# Design review: a minibinder against a DUF333 domain-containing protein

The target is a DUF333 domain-containing protein from a Deltaproteobacteria bacterium.

Target sequence: MRLLVAVGLLAACSSPAKPGPTRVERTTSEGTCENIAWSCVGTLPDGSTPWGCIEGNASQTVQYQATCTPEKAGLFALGACPRDDVIAGCTVARGSQCTTTWYLAPATRASIEDDCAKQGAKLVAP

Starting binder: PPPPPPAASRRREILRRLLEYFRRRARNGDPAFTPRFLYKLERLLRKADDEDGAASAFAEIFRLLFGPQ

Structure prediction before any mutation:
């Protein structure tokens, strides 16, 4: 009785919340990221002609704000990538992180499929 | 020579403008544009001049600039 009481009290909420199965719930049913917080549009150096855009959830906002700079011809924003003229994308979801990279012309669907495969990413439609 | 297809011409123009820009920044001493970065970008531009590799070069360049990691 005393040993059981001590164990019971120490084990209230007892196990930490079940370890989540990994790699789930950061994506929508279509394979894109849920709760998109930021985006980075790749353009020509003058800010024209978008050719790619990566977006992701809040877990990587600070990292991508630092990576997506005008010096690299990137336009950072707090919001999702525009989907106009997008051909396809690649989603990488690991742990708490999720990114989708969307490609525009001149990339092709076949080249995007190959890129997703090289990364182990999920091919997604716009 | 016949004009290239519009998509191939646009790919080459975008990559040429990006490489020219990044070479200028490296010459001006911007530490973000290291010789290793420029070597990778130049290799991808040559791949883009080859019709078999051109479209895939865009994905690789985008990942080089803004990809995860």
């Amino acid at each position: 009785m005393r040993l059981l009481v001590a164990v019971g009290l120490l084990a209230a909420c007892s196990s930490p919340a079940k370890p989540g199965p990994t790699r789930v719930e950061r994506t929508t049913s279509e394979g894109t990221c849920e709760n998109i917080a930021w985006s980075c549009v790749g353009t020509l150096p003058d800010g024209s002609t978008p050719w790619g855009c990566i977006e992701g959830n809040a877990s990587q906002t600070v990292q991508y704000q630092a990576t997506c700079t005008p010096e690299k011809a990137g336009l950072f924003a707090l919001g999702a990538c525009p989907r106009d003229d997008v051909i396809a994308g690649c989603t990488v979801a690991r742990g708490s992180q999720c990114t989708t990279t969307w490609y525009l012309a001149p990339a092709t669907r076949a080249s995007i499929e190959d890129d997703c495969a090289k990364q182990g990413a999920k091919l997604v439609a716009p | 020579p016949p004009p290239p297809p519009p998509a191939a011409s646009r790919r080459r123009e975008i990559l040429r403008r990006l490489l020219e820009y990044f070479r200028r920044r490296a010459r001006n001493g911007d530490p973000a544009f290291t010789p290793r970065f420029l070597y990778k970008l130049e290799r991808l531009l040559r791949k883009a001049d080859d019709e078999d590799g051109a479209a895939s070069a865009f994905a690789e360049i985008f990942r080089l600039l803004f990809g995860p990691q």

All structures and effects here are computed rather than measured, and come from comparing predicted interfaces.

## The binder's helices and loops around target K72

The first candidate, F66->I near the end of binder helix 3, is strongly disfavored by the calculation. In the starting binder, which is the initial template, the ring rests in a pocket formed by target C40, G42, C68, K72 and G74. With isoleucine, no reliable binding mode emerges, suggesting that a shorter, branched side chain cannot stand in for the flat ring.

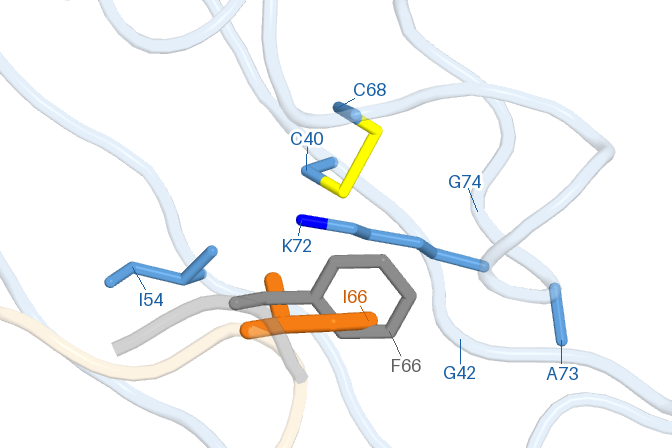
Binder F66->I, with the old side chain in gray, the new one in orange and target residues, including C40, C68 and K72, in blue. Throughout, dashed lines are the polar contacts of just the one model drawn; the text follows the consensus of the predictions, so the two can differ.

With Y21->L/G67->S, in helix 1 and the C-terminal tail, predicted affinity decreases. Binder Y21 lies against target P45 and E71 and hydrogen bonds to the E71 backbone. Leucine keeps P45 and reaches target K72 and A73, but cannot form that bond. Serine, like the glycine it replaces, only grazes the target near Y64. The missing bond is a plausible cost, although neither swap is tested alone.

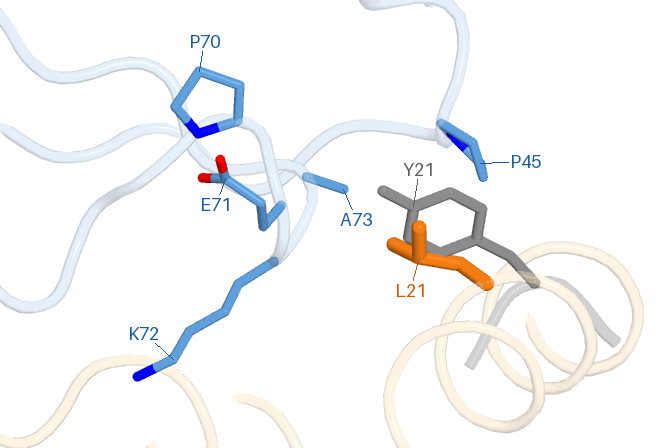
Binder Y21->L beside target P45, E71, K72 and A73.

L18->Y/F66->I is expected to reduce affinity sharply. In the template, L18 on helix 1 leans on target W51 while F66 fills its pocket, but this candidate cannot be placed with confidence. Since F66->I does the same by itself, the result says little about tyrosine at binder position 18.

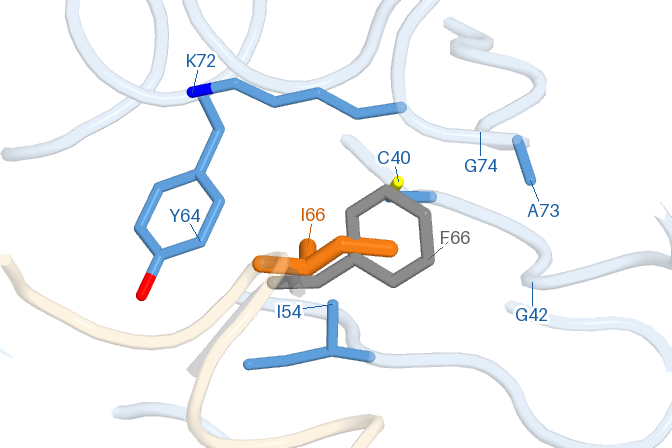
The F66->I swap of this pair, among target C40, Y64, K72 and G74.

A32->S, in the loop after helix 1, leaves predicted affinity essentially unchanged. Neither residue makes lasting contact with the target, so the added hydroxyl has no evident partner there. The template keeps alanine.

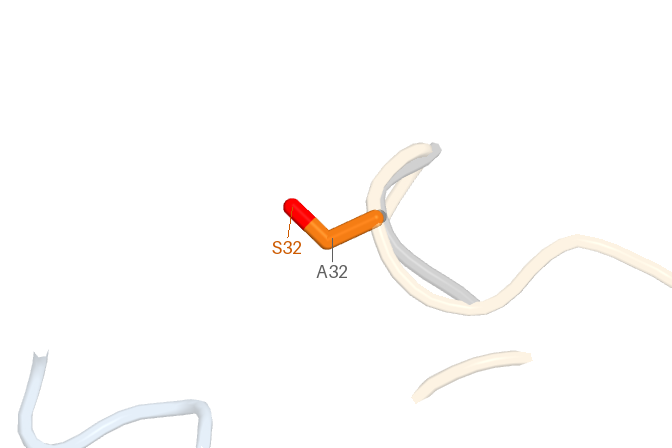
Binder A32->S, with no target residue near enough to draw.

The calculation is also indifferent to F66->Y, which is not adopted. Tyrosine retains most of the pocket contacts and adds hydrogen bonds, including to the backbone of target K72, A73 and G74. Elsewhere, binder R17 loses its salt bridge to target D46, and helix 3 gives up some packing on target Y103 and D115. Gains and losses may cancel.

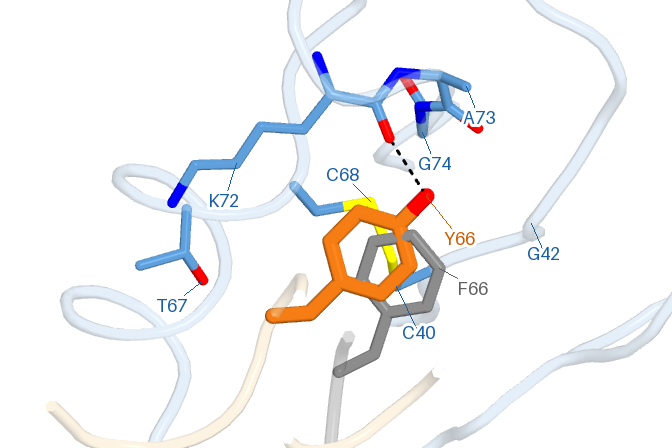
Binder F66->Y surrounded by target C40, C68, K72, A73 and G74.

## Helices 1 and 3 across the target's strands and loops

Predicted affinity decreases steeply for Y21->W/S56->Y. Tryptophan spreads onto target K72 and A73 but drops the hydrogen bond to E71, while the new tyrosine on helix 3 reaches target D115. Helix 1 also loses its links from R11 and I14 to target P106 and from R17 to target D46. One or both larger rings may unsettle the way the helices sit.

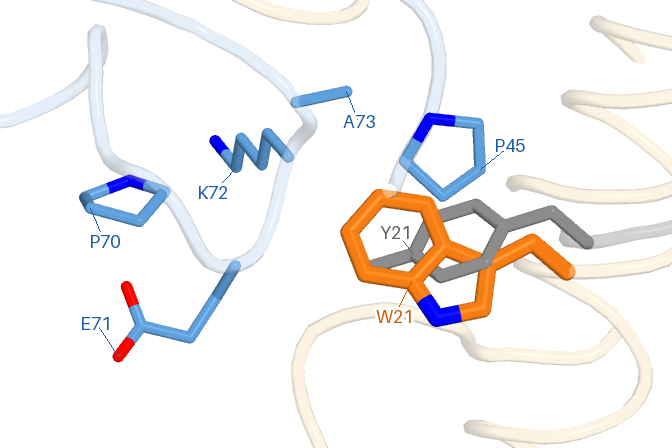
Binder Y21->W next to target P45, E71, K72 and A73.

F62->N, on helix 3, is disfavored by the calculation. Phenylalanine covers a strand surface made of target W51, G52, C53, I54, T101 and Y103, of which asparagine reaches only W51 and I54. A polar amide probably suits this largely nonpolar patch poorly, and new contacts from binder I14 and F66 do not make up the difference.

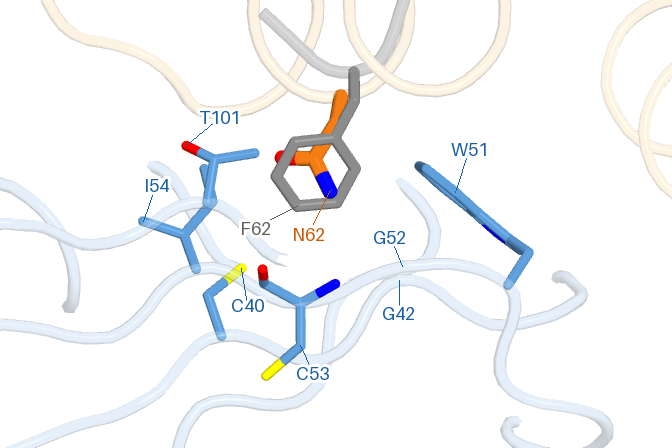
Binder F62->N over target W51, G52, C53, I54 and T101.

Shortening a helix 1 side chain with R11->S is expected to reduce affinity. Both residues touch target P106, but only arginine hydrogen bonds to its backbone. This points to the value of a long hydrogen bond donor here.

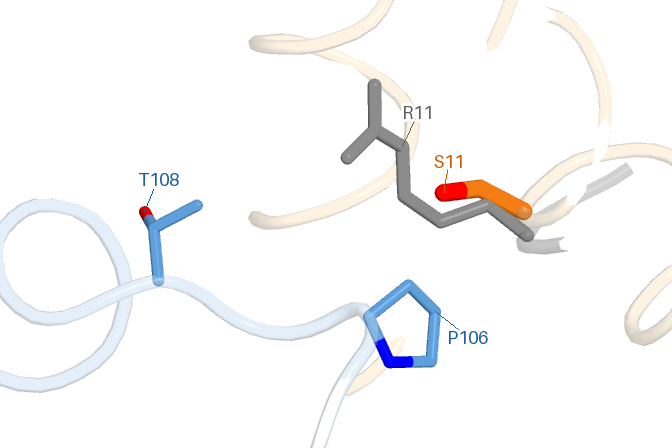
Binder R11->S near target P106 and T108.

For F62->T/G67->V, predicted affinity increases, and this candidate becomes the template. Of the surface the ring covered, threonine keeps only target I54, while valine turns a glancing contact with target Y64 into real packing. Binder R11 moves its hydrogen bond from target P106 to A105, binder I14 trades target P106 for T49, and the salt bridge to target D46 is lost. Given the F62->N result, valine may be paying for the missing ring, or threonine may suit the site better than asparagine. The pair cannot separate these explanations.

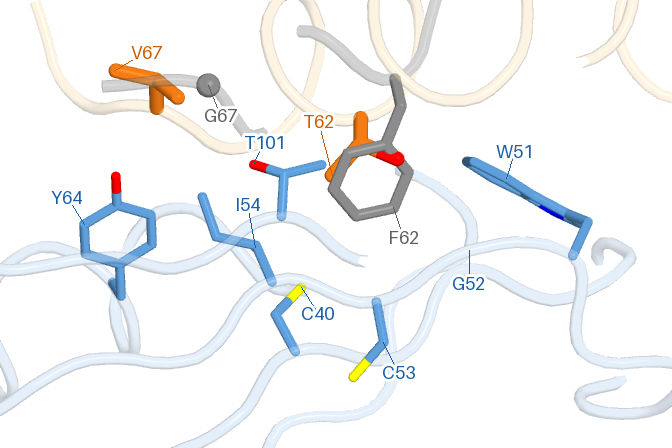
Binder F62->T/G67->V with target W51, I54, Y64 and T101.

On this new template, I61->L/R63->P is heavily disfavored by the calculation. Leucine rests on target W51 as isoleucine does. Arginine's hydrogen bond and packing with target Q119 disappear, and proline merely brushes target Y103. Proline also lacks a backbone NH, so it may distort helix 3 just ahead of binder L65 and F66, though a cost from the leucine cannot be excluded.

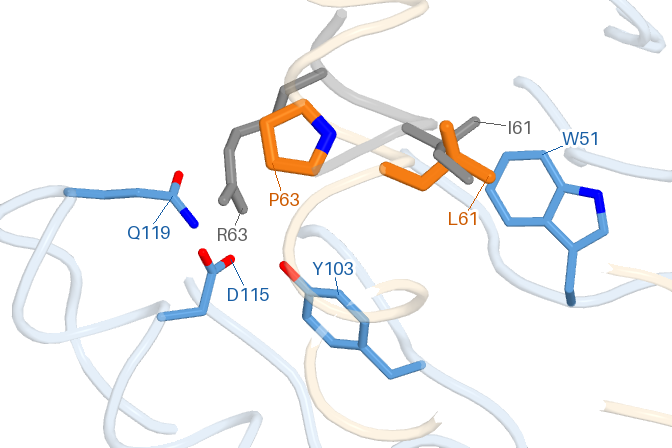
Binder I61->L/R63->P alongside target W51, Y103, D115 and Q119.

Predicted affinity decreases with A26->G in helix 1. The contacts do not explain this, as neither residue engages the target steadily. Glycine's flexibility may make the helix less stable.

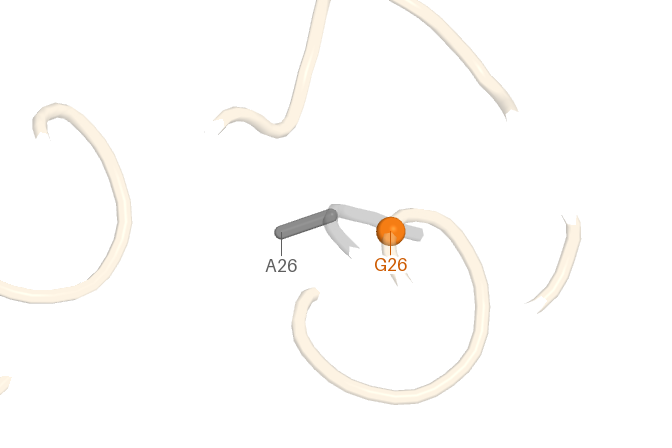
Binder A26->G, with no target residue within drawing range.

A large reduction in affinity is expected from F58->W/L65->D. Both helix 3 residues normally sit against target W51, and the backbone of binder L65 hydrogen bonds to target K72. The candidate yields no trustworthy complex. Crowding by tryptophan or burial of aspartate's charge against an aromatic ring could each be responsible.

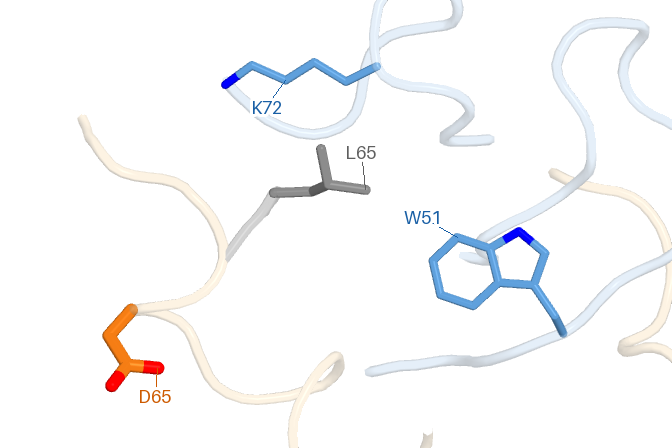
Binder L65->D, laid onto the template's pose, beside target W51 and K72.

S56->R, also on helix 3, is favored by the calculation and joins the template. Serine scarcely reaches target D115, whereas arginine forms a salt bridge with it and lies along target Y103 and S111. Binder D52 gains a hydrogen bond to the target T108 backbone, and binder T62 now meets target T101. Together these gains seem to outweigh the nearby positive charge of target K118.

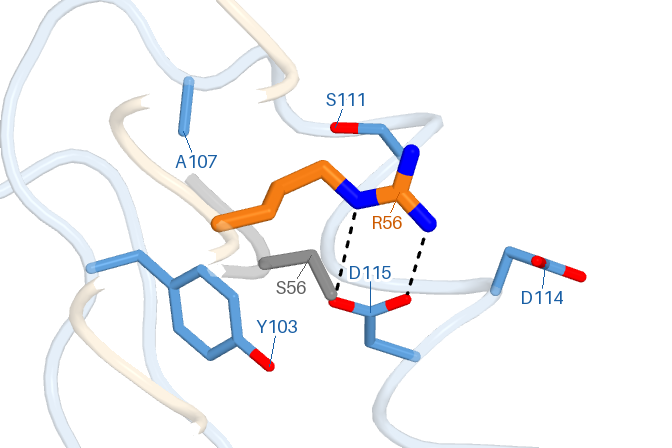
Binder S56->R facing target Y103, S111 and D115.

## The C-terminal pocket contacts and the N-terminal edge

Repeated on the updated template, F66->Y causes a large decrease in predicted affinity. Phenylalanine here contacts target C40, W51, C68, K72 and G74, with a backbone hydrogen bond to target T67, but the tyrosine version finds no dependable placement. The same swap is neutral in the starting binder, so the accumulated changes may have left less room for its hydroxyl.

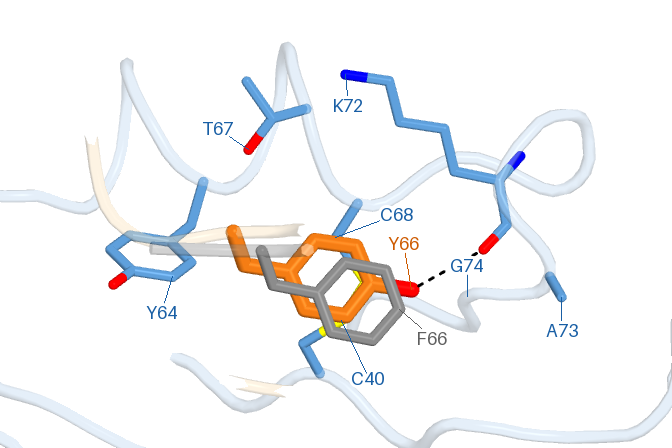
Binder F66->Y amid target C40, Y64, T67, C68 and K72.

The calculation strongly disfavors A32->Y/F66->L. The loop tyrosine makes fuller contact with target K72 than alanine does, but the binder shifts, and leucine lands on target W51, G52, C53 and I54 in place of the original pocket. Binder F33, E51 and D52 lose contacts as well. Although the swaps are not isolated, this agrees with F66->I in suggesting that the pocket needs a ring.

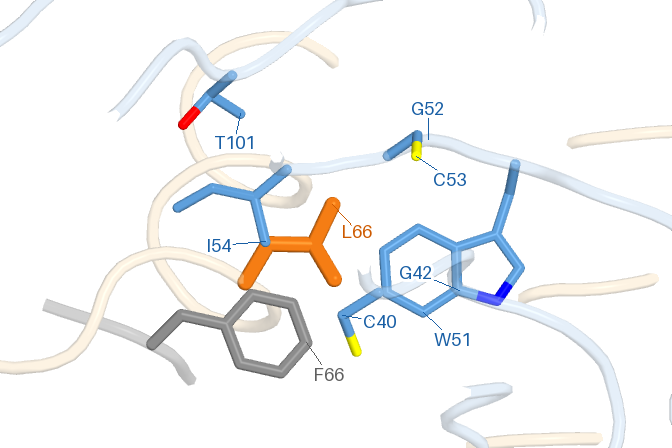
Binder F66->L, with the old binder laid onto the new pose, near target W51, G52, C53 and I54.

A7->L, in the N-terminal loop, makes no appreciable difference to predicted affinity and is not kept. Leucine reaches target P106, where alanine has no stable contact. That gain may be offset as binder I14 leaves target L44 and binder R56 loses its salt bridge to target D115.

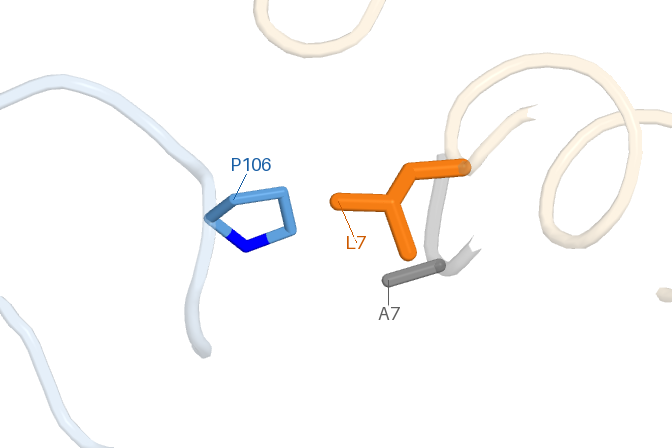
Binder A7->L beside target P106.

Enlarging the tail residue with V67->F is expected to reduce affinity greatly. Valine fits against target Y64, while phenylalanine only skims target Y64 and T67. Binder P68 also loses target T67, and binder T62 exchanges target T101 for C53. The ring appears too bulky to settle where valine does.

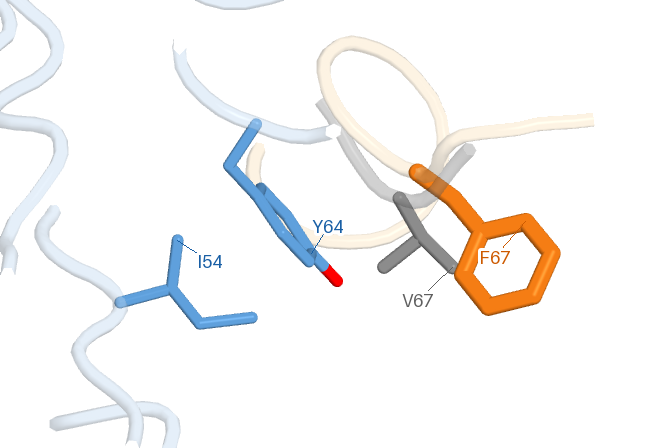
Binder V67->F with target I54 and Y64.

With I14->P in helix 1, predicted affinity increases, and the swap is carried forward. Proline keeps isoleucine's contacts with target L44 and T49 but gives up W51. Meanwhile, binder R10 gains a salt bridge to target D85, and binder R63 packs against target Q119. Proline usually strains a helix, so the benefit may be indirect, perhaps a local adjustment that brings R10 within reach of its partner.

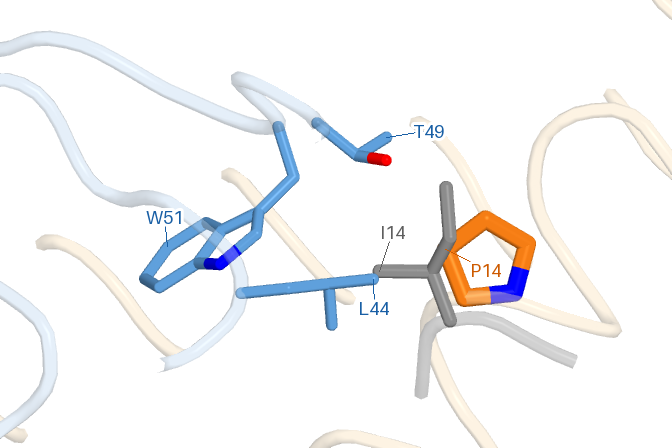
Binder I14->P against target L44, T49 and W51.

## The whole interface

The best design combines I14->P/S56->R/F62->T/G67->V. The calculation strongly favors it over the starting binder, and its interface is predicted with confidence.

Final binder: PPPPPPAASRRREPLRRLLEYFRRRARNGDPAFTPRFLYKLERLLRKADDEDGAARAFAEITRLLFVPQ

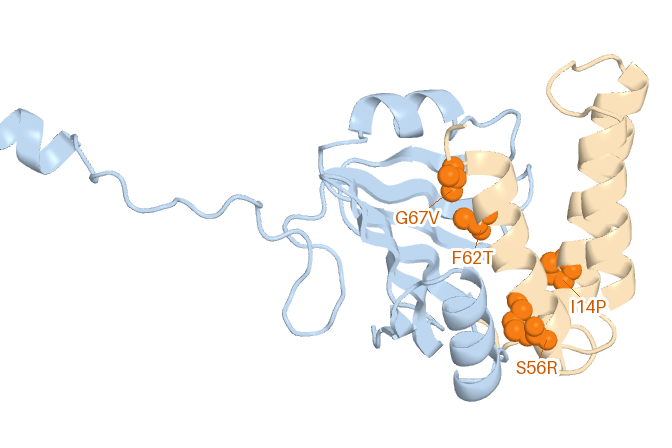
The final complex, with the target in pale blue, the binder in pale orange and the side chains that differ from the start as orange spheres.

The predictions favor a nonpolar center anchored by binder F66 in the pocket lined by target C40, C68, K72 and G74. Binder L18, F58, I61 and L65 surround target W51, although none is tested alone. A compact valine at binder position 67 suits target Y64, and is favored in combination with threonine at 62. At binder position 14, proline is preferred to isoleucine beside target L44 and T49.

Around that center, the predictions favor long side chains that make polar contacts: binder R11 to the target backbone near A105 and P106, and binder R56 to target D115. Binder Y21 and R63 also seem worth keeping, on the weaker evidence of paired swaps.

The changes to avoid in the binder, by these predictions, are aliphatic residues at 66, tyrosine there in the updated template, a bulky ring at 67, asparagine at 62, serine at 11 and glycine at 26. Proline at 63 and an acid at 65 are suspect too, though each appears only alongside another swap.